# Designing a minibinder for a YgjP-like protein

The target is a YgjP-like metallopeptidase domain-containing protein from Actinomycetes.

Target sequence: MARRSGRRDPAQPSLLDPTAETEAPSPLVSSGAGAAPDGAGPAPTVVVRRSARRKRTVTAYREADSIVVLIPQRMTKADERVYVEDMVAKVLARESRTAAPRGDVALAERARELSERYLAPQLGHAPEPSSVTWVTNQNHRWGSCTPSSGAIRLSHRMQPMPSWVVDYVLLHELAHLVEASHSRRFWRLVNVYPEADKAQGYLEGFQAASGTTGAGRGDVG

Starting binder: MISFEEFLKRVRKYMPDFDEKLAREDYEILLKMGGSFYIIKKGNSLEVYSNGRDLMIMMPIPQ

Computed backbone of the complex, before any changes:
Amino acid sequence: MARRSGRRDPAQPSLLDPTAETEAPSPLVSSGAGAAPDGAGPAPTVVVRRSARRKRTVTAYREADSIVVLIPQRMTKADERVYVEDMVAKVLARESRTAAPRGDVALAERARELSERYLAPQLGHAPEPSSVTWVTNQNHRWGSCTPSSGAIRLSHRMQPMPSWVVDYVLLHELAHLVEASHSRRFWRLVNVYPEADKAQGYLEGFQAASGTTGAGRGDVG
Amino acid sequence: MISFEEFLKRVRKYMPDFDEKLAREDYEILLKMGGSFYIIKKGNSLEVYSNGRDLMIMMPIPQ
Repeated sequence: MARRSGRRDPAQPSLLDPTAETEAPSPLVSSGAGAAPDGAGPAPTVVVRRSARRKRTVTAYREADSIVVLIPQRMTKADERVYVEDMVAKVLARESRTAAPRGDVALAERARELSERYLAPQLGHAPEPSSVTWVTNQNHRWGSCTPSSGAIRLSHRMQPMPSWVVDYVLLHELAHLVEASHSRRFWRLVNVYPEADKAQGYLEGFQAASGTTGAGRGDVG
Repeated sequence: MISFEEFLKRVRKYMPDFDEKLAREDYEILLKMGGSFYIIKKGNSLEVYSNGRDLMIMMPIPQ
């Protein structure tokens, strides 16, 4: 087995899992890729409120059976229609997605906490992913990051693992939002995590015990 | 739970001209919904949620 002294093999997986997938969407994510609202259930009551302080933003939220949309006072009626329709569609699509994956929201919350705790002190800001999801079609990689979109995916096989293992993989993928390669800077960002060595050993042991130990390496995420 | 100052900082990261008094109004709406909340960027929108529940979506208007 060849061992490099600087940057690890370009073909090395981003983590110890020798996955070949780099940006493949999960099957569940592919289902949502339709983008069109699925349900045409009862149309929600929409309440539009204009605010003089509001100049460059639209805010929407669900309040009981209504969707409230806050718009600028000076928005034209034509623009109001466009933005209200867009925001209502976004709220409904988001509600449809969150009905199933409680774990994805918790995972996203944890990713933000790790970014604030471990990355922000080093970078002056917390890198923010666009999405963080559990996926079922990623059997050779524990985690992956699509830096152009900011999407982070973790293999569902990690769900029963200790939190400090999940945290390590999340931090690894978060660092890819600012450092695409496994450079010296990348490892400086990730290795501030106190359990990094222990998490890496856990994943190596898990892979060996599960019979997924391969000689091969996957692409780096 | 994030503080108002952190909320404003995160919103302004993506919406630099976001008015502070408006941010206070949106933050107070979120507090009345209860619980801890978090902000995640989704495309051109900010999504605020807690405990698996969407609380608020904020979107800038291009000018």

All structures and outcomes here are computed predictions, untested by experiment.

## The binder's strands, tail and first helix

Problem 1. What follows from changing the starting binder's K to R at position 13, I to Q at position 57 and P to T at position 60?

Solution. This trial is predicted to weaken binding, so the start remains the baseline. No reliable complex is modelled. Binder I57 had rested against target M87, K90 and V91, so polar glutamine is a plausible cause, though it is not isolated.

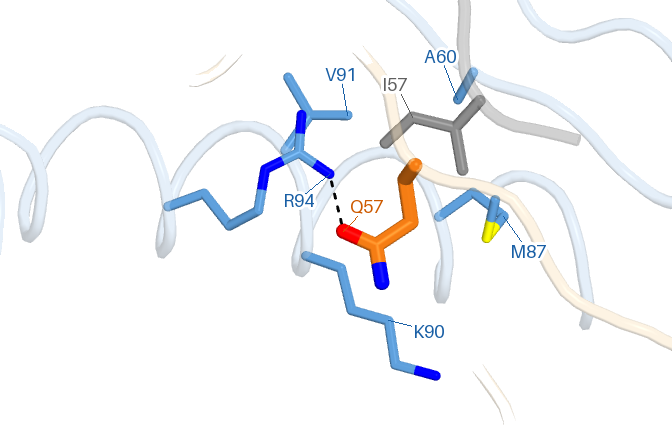
I to Q at position 57, with the old side chain gray, the new one orange and target M87, K90 and V91 blue. The close-ups each come from a single predicted structure, whose polar contacts are dashed; the text follows the consensus of the predictions, so the two can differ.

Problem 2. How do K to E at position 42, R to G at position 53 and M to L at position 58 fare?

Solution. Predicted binding stays about level. In a different binding arrangement, binder E42 replaces like-charge repulsion with a salt bridge to target R97, and L58 reaches target A60 and K90, without net benefit.

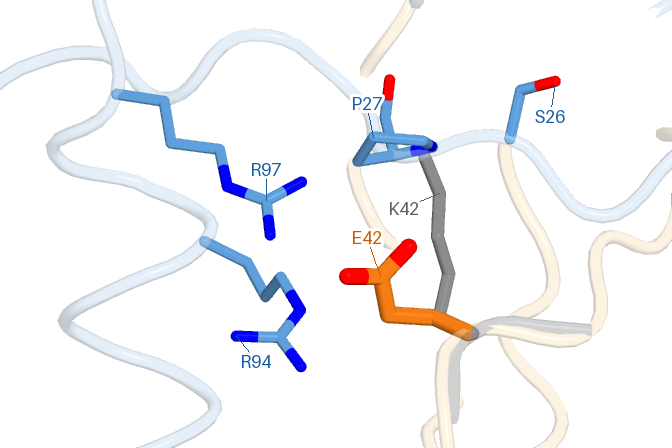
K to E at position 42, beside target R94 and R97.

Problem 3. What does K to T at position 13 do?

Solution. It leaves predicted binding essentially unchanged. Neither side chain holds a lasting target contact from this helix 1 position.

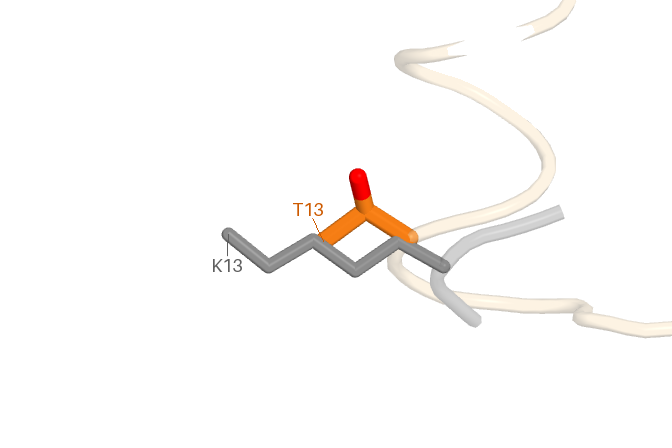
K to T at position 13, with no target residue nearby.

Problem 4. What about I to R at position 61?

Solution. The change is predicted to weaken binding. In the binder's tail, I61 nestles among target R56, T57, V58, P72, M75 and Y83. Arginine yields no dependable placement, probably because its charge suits neither the largely nonpolar pocket nor target R56.

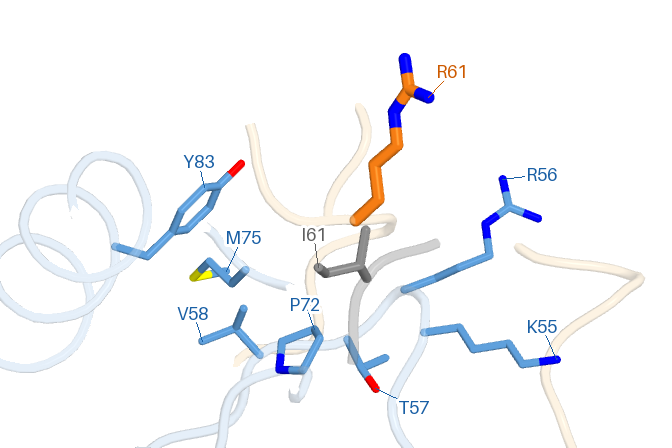
I to R at position 61, among target R56, V58, P72, M75 and Y83.

Problem 5. How does K to Y at position 13 compare?

Solution. Little difference in binding is predicted. The binder shifts, but the aromatic ring, like lysine, finds no stable partner.

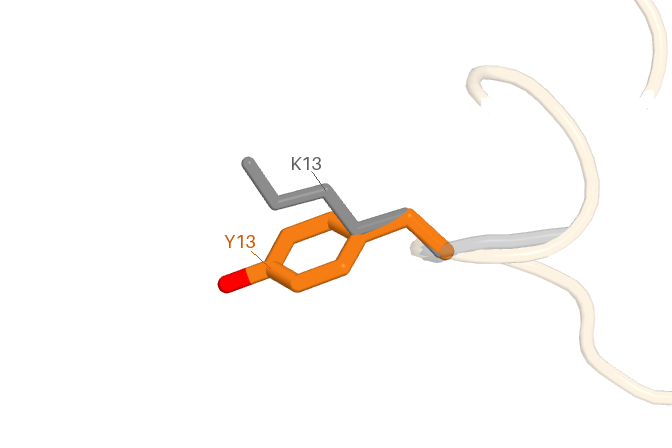
K to Y at position 13, with no target residue close enough to show.

## Helix 2 and the paired strands

Problem 6. What happens with K to E at position 21, S to N at position 36 and D to L at position 54?

Solution. Together they are predicted to strengthen binding greatly, and all three enter the baseline. Binder E21 still touches target R53, without lysine's repulsion. On strand 3, L54 lies against target V91 and R94, where aspartate had no lasting contact. Binder position 36 stays unengaged. Charge relief and added packing may both contribute.

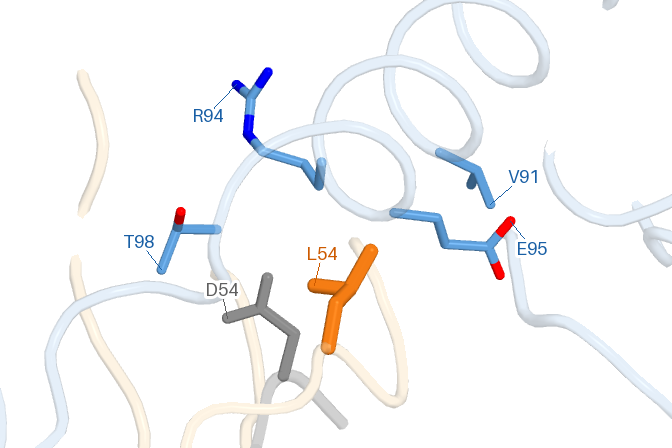
D to L at position 54, beside target V91 and R94.

Problem 7. What comes of K to R at position 13, Y to L at position 49 and I to S at position 61?

Solution. They are predicted to weaken binding. Binder S61 hydrogen-bonds to the backbone of target R56 and T57 but loses V58, P72 and M75. The emptier pocket probably outweighs binder L49's closer contact with target R94. Binder R13 has no partner.

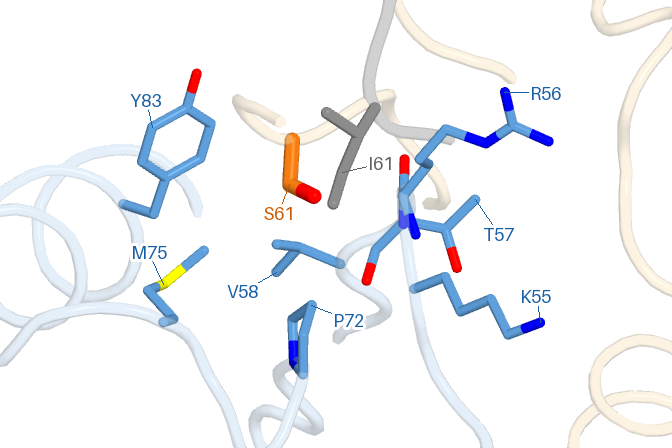
I to S at position 61, among target R56, T57, V58, P72 and M75.

Problem 8. How do L to I at position 22, R to G at position 53 and M to I at position 59 perform?

Solution. This set is predicted to weaken binding sharply. Binder position 59 loses its backbone hydrogen bond to target V58 and its packing against Y83 and M87, suggesting disrupted strand pairing. Binder I22 adds contact with target R53, while binder G53 stays clear.

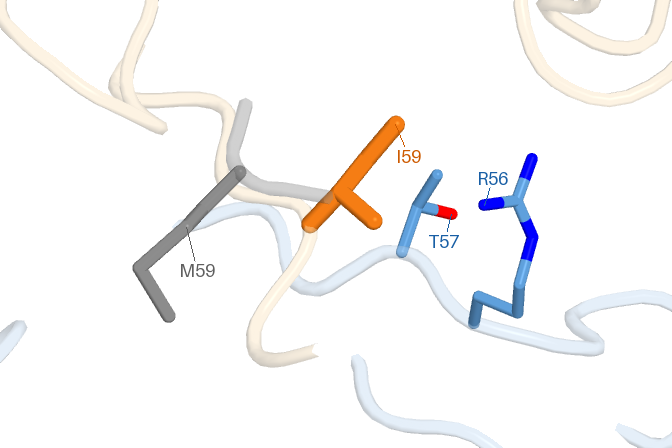
M to I at position 59, near target R56 and T57.

Problem 9. What if M to I at position 59 accompanies G to N at position 52 and M to L at position 56?

Solution. Predicted binding is much the same. Binder L56 loses target Y61 and N52 is unengaged, but I59 keeps the bond to target V58 and contact with M87. Isoleucine here therefore need not break the pairing.

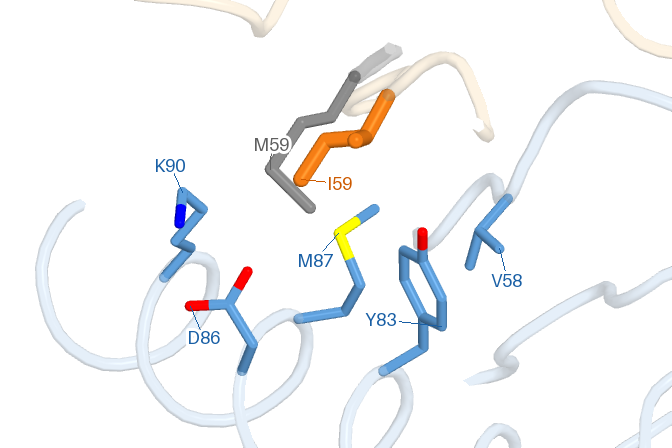
M to I at position 59, near target V58, Y83 and M87.

Problem 10. What results from I to R at position 57, M to A at position 59 and I to Q at position 61?

Solution. The trial is predicted to weaken binding severely. Backbone hydrogen bonds survive, but binder R57 sits near positive target K90 and R94, A59 loses target Y83, and Q61 loses target T57, V58 and P72. Backbone pairing alone appears insufficient.

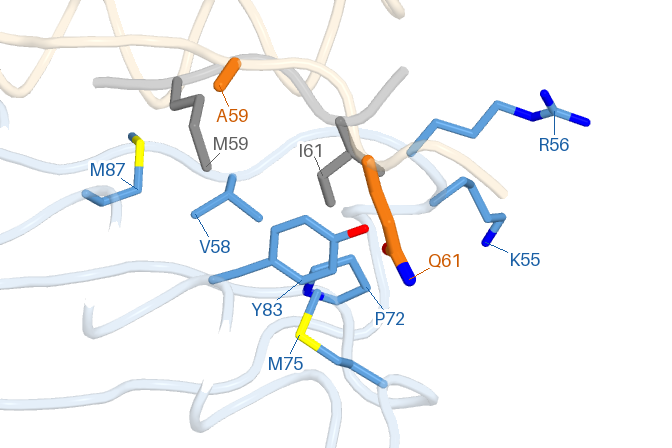
I to Q at position 61 and M to A at position 59, with target V58, P72, Y83 and M87.

## The loop before strand 3

Problem 11. What is the effect of N to H at position 51?

Solution. Binding is predicted to hold steady. Neither residue makes a persistent target contact from this loop.

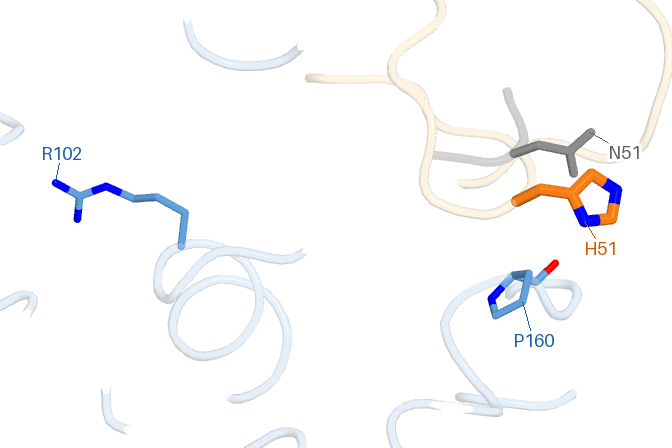
N to H at position 51, near target R102 and P160.

Problem 12. And G to N at position 52 alone?

Solution. The change is predicted to be neutral for binding. Glycine grazes target A100, whereas asparagine leans on target Q159, to no evident advantage.

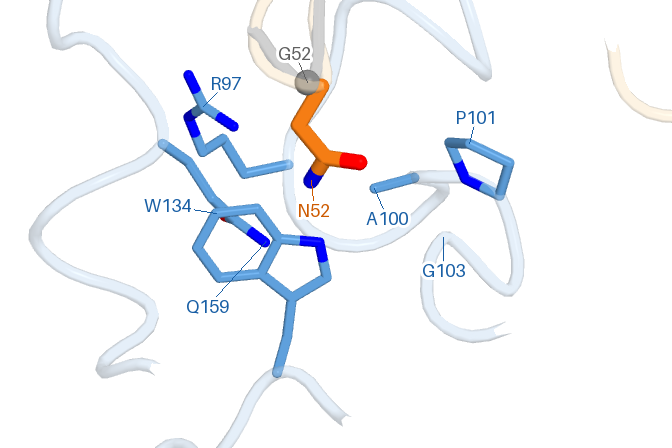
G to N at position 52, near target A100 and Q159.

## Along the target's strand edge

Problem 13. How do E to Y at position 47, L to I at position 55 and I to A at position 57 fare?

Solution. The combination is predicted to weaken binding. Binder Y47 cannot keep the salt bridge to target R94, and small A57 loses target K90 and V91. Either loss could outweigh I55's new backbone bond to target R62.

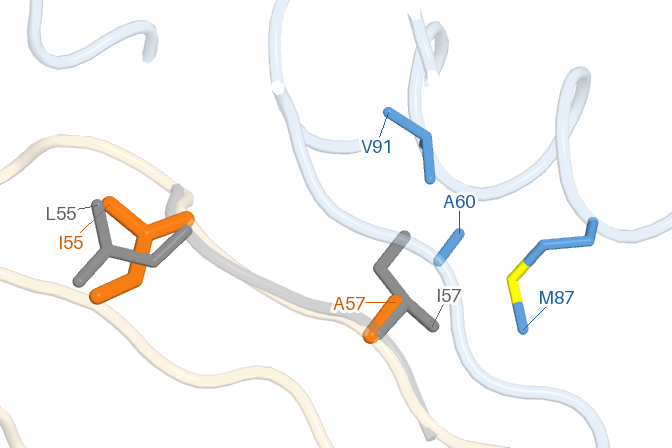
I to A at position 57 and L to I at position 55, with target A60, M87 and V91.

Problem 14. What about E to Y at position 21, E to F at position 47 and I to M at position 61?

Solution. These are predicted to weaken binding greatly. They remove negative charges beside target R53 and R94 and reshape the pocket-filling side chain. With no trustworthy complex modelled, the cause stays uncertain.

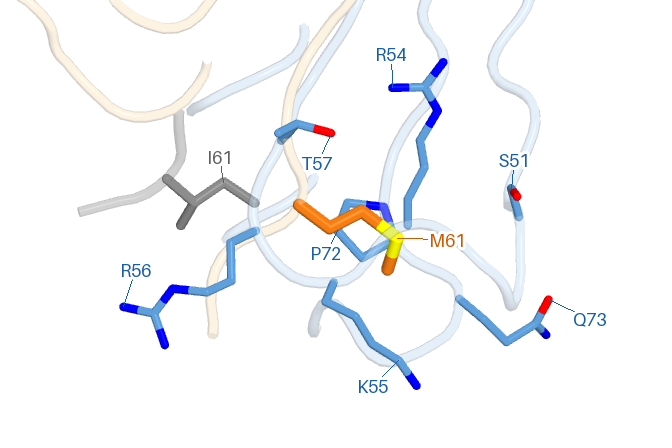
I to M at position 61, overlaid on the baseline complex near target R56, T57 and P72.

Problem 15. What follows from M to I at position 56, M to I at position 59 and I to P at position 61?

Solution. The set is predicted to weaken binding substantially. Binder I56 keeps its partners, while I59 loses target Y83. Proline, lacking a backbone NH, forfeits the hydrogen bond to target R56 and most pocket contacts, probably explaining much of the decline.

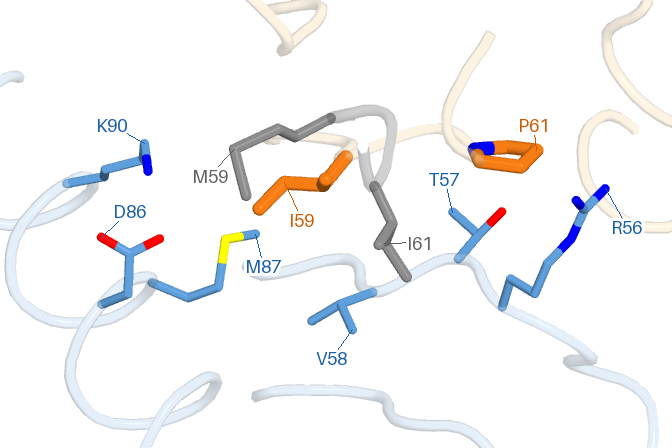
M to I at position 59 and I to P at position 61, with target R56, V58 and M87.

Problem 16. How do F to K at position 18, I to N at position 39 and I to V at position 61 compare?

Solution. They are predicted to weaken binding. Binder position 18 trades packing against target T57 for a positive charge near target R54. Binder N39 loses a glancing contact with target R112, and shorter V61 misses target P72. Their effects cannot be separated.

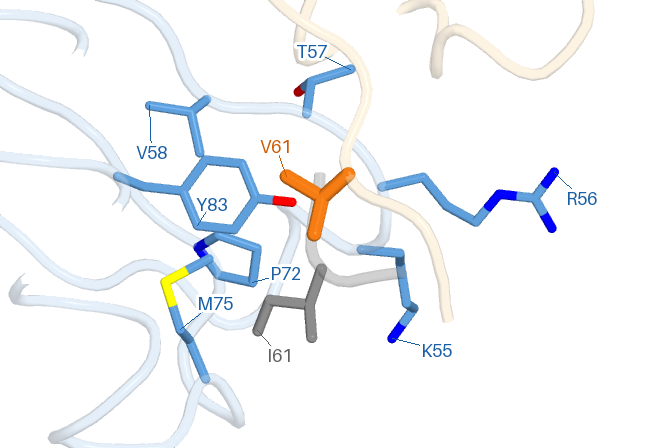
I to V at position 61, among target V58, P72, M75 and Y83.

Problem 17. What does I to E at position 61 do?

Solution. On its own, it is predicted to weaken binding sharply. Glutamate keeps the backbone bond to target R56 but loses T57, V58 and P72 and approaches negative D79. The pocket seems to reject either charge.

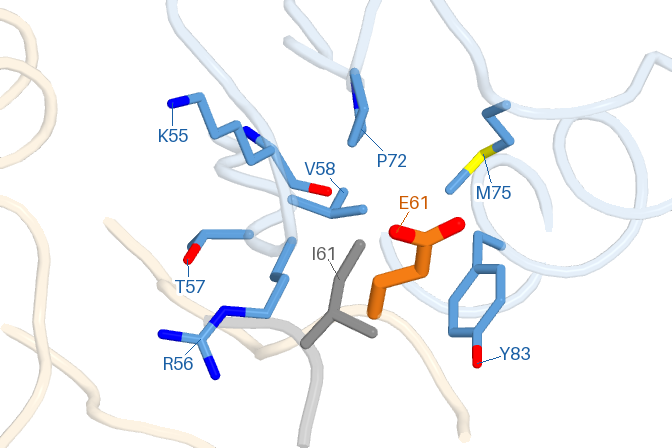
I to E at position 61, among target R56, T57, V58 and P72.

Problem 18. What does L to D at position 22 do?

Solution. It is predicted to strengthen binding greatly and joins the baseline. Leucine in helix 2 simply rested against target R54. Aspartate keeps that contact and hydrogen-bonds to the backbone of target K55, R56 and T57 and to T57's side chain, probably anchoring that loop. As the binder shifts, its E25 also gains a hydrogen bond to target S51 and a salt bridge to R54.

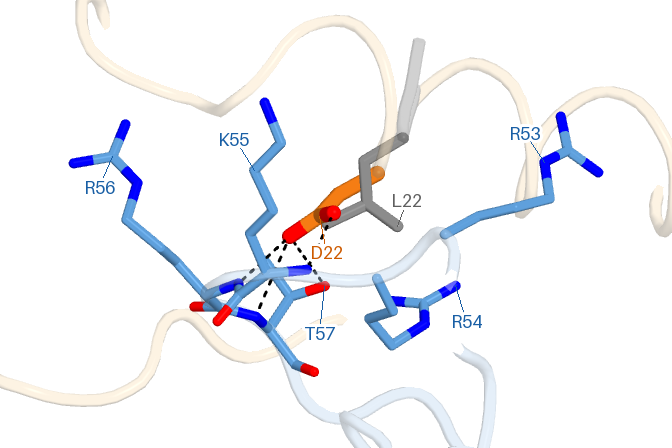
L to D at position 22, beside target R54, K55, R56 and T57.

## What the target wants

The best design carries the changes from trials 6 and 18 and is predicted to bind far more strongly than the start.

Final binder: MISFEEFLKRVRKYMPDFDEEDAREDYEILLKMGGNFYIIKKGNSLEVYSNGRLLMIMMPIPQ

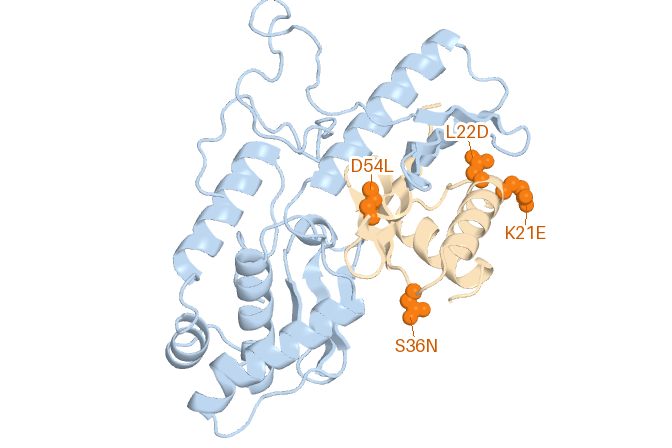
The final complex, with the target pale blue, the binder pale orange and side chains that differ from the start as orange spheres.

The predictions favor a binder strand and tail that pair with the backbone of target R56, V58 and A60 while presenting nonpolar side chains: isoleucine at 57 and 61, and methionine at 59, where isoleucine is sometimes tolerated. Leucine at binder position 54 extends this surface toward target V91, though its benefit is not isolated.

They also favor acidic binder residues facing the target's arginine-rich surface. Aspartate at 22 has the clearest support, accepting hydrogen bonds from the target's backbone, while E25 and D26 pair with target R54 and E47 with target R94.

The changes to avoid are charges at binder position 61 and, judging from combined changes, proline there, smaller or polar residues at 57 and 61, and positive charges near the target's arginines.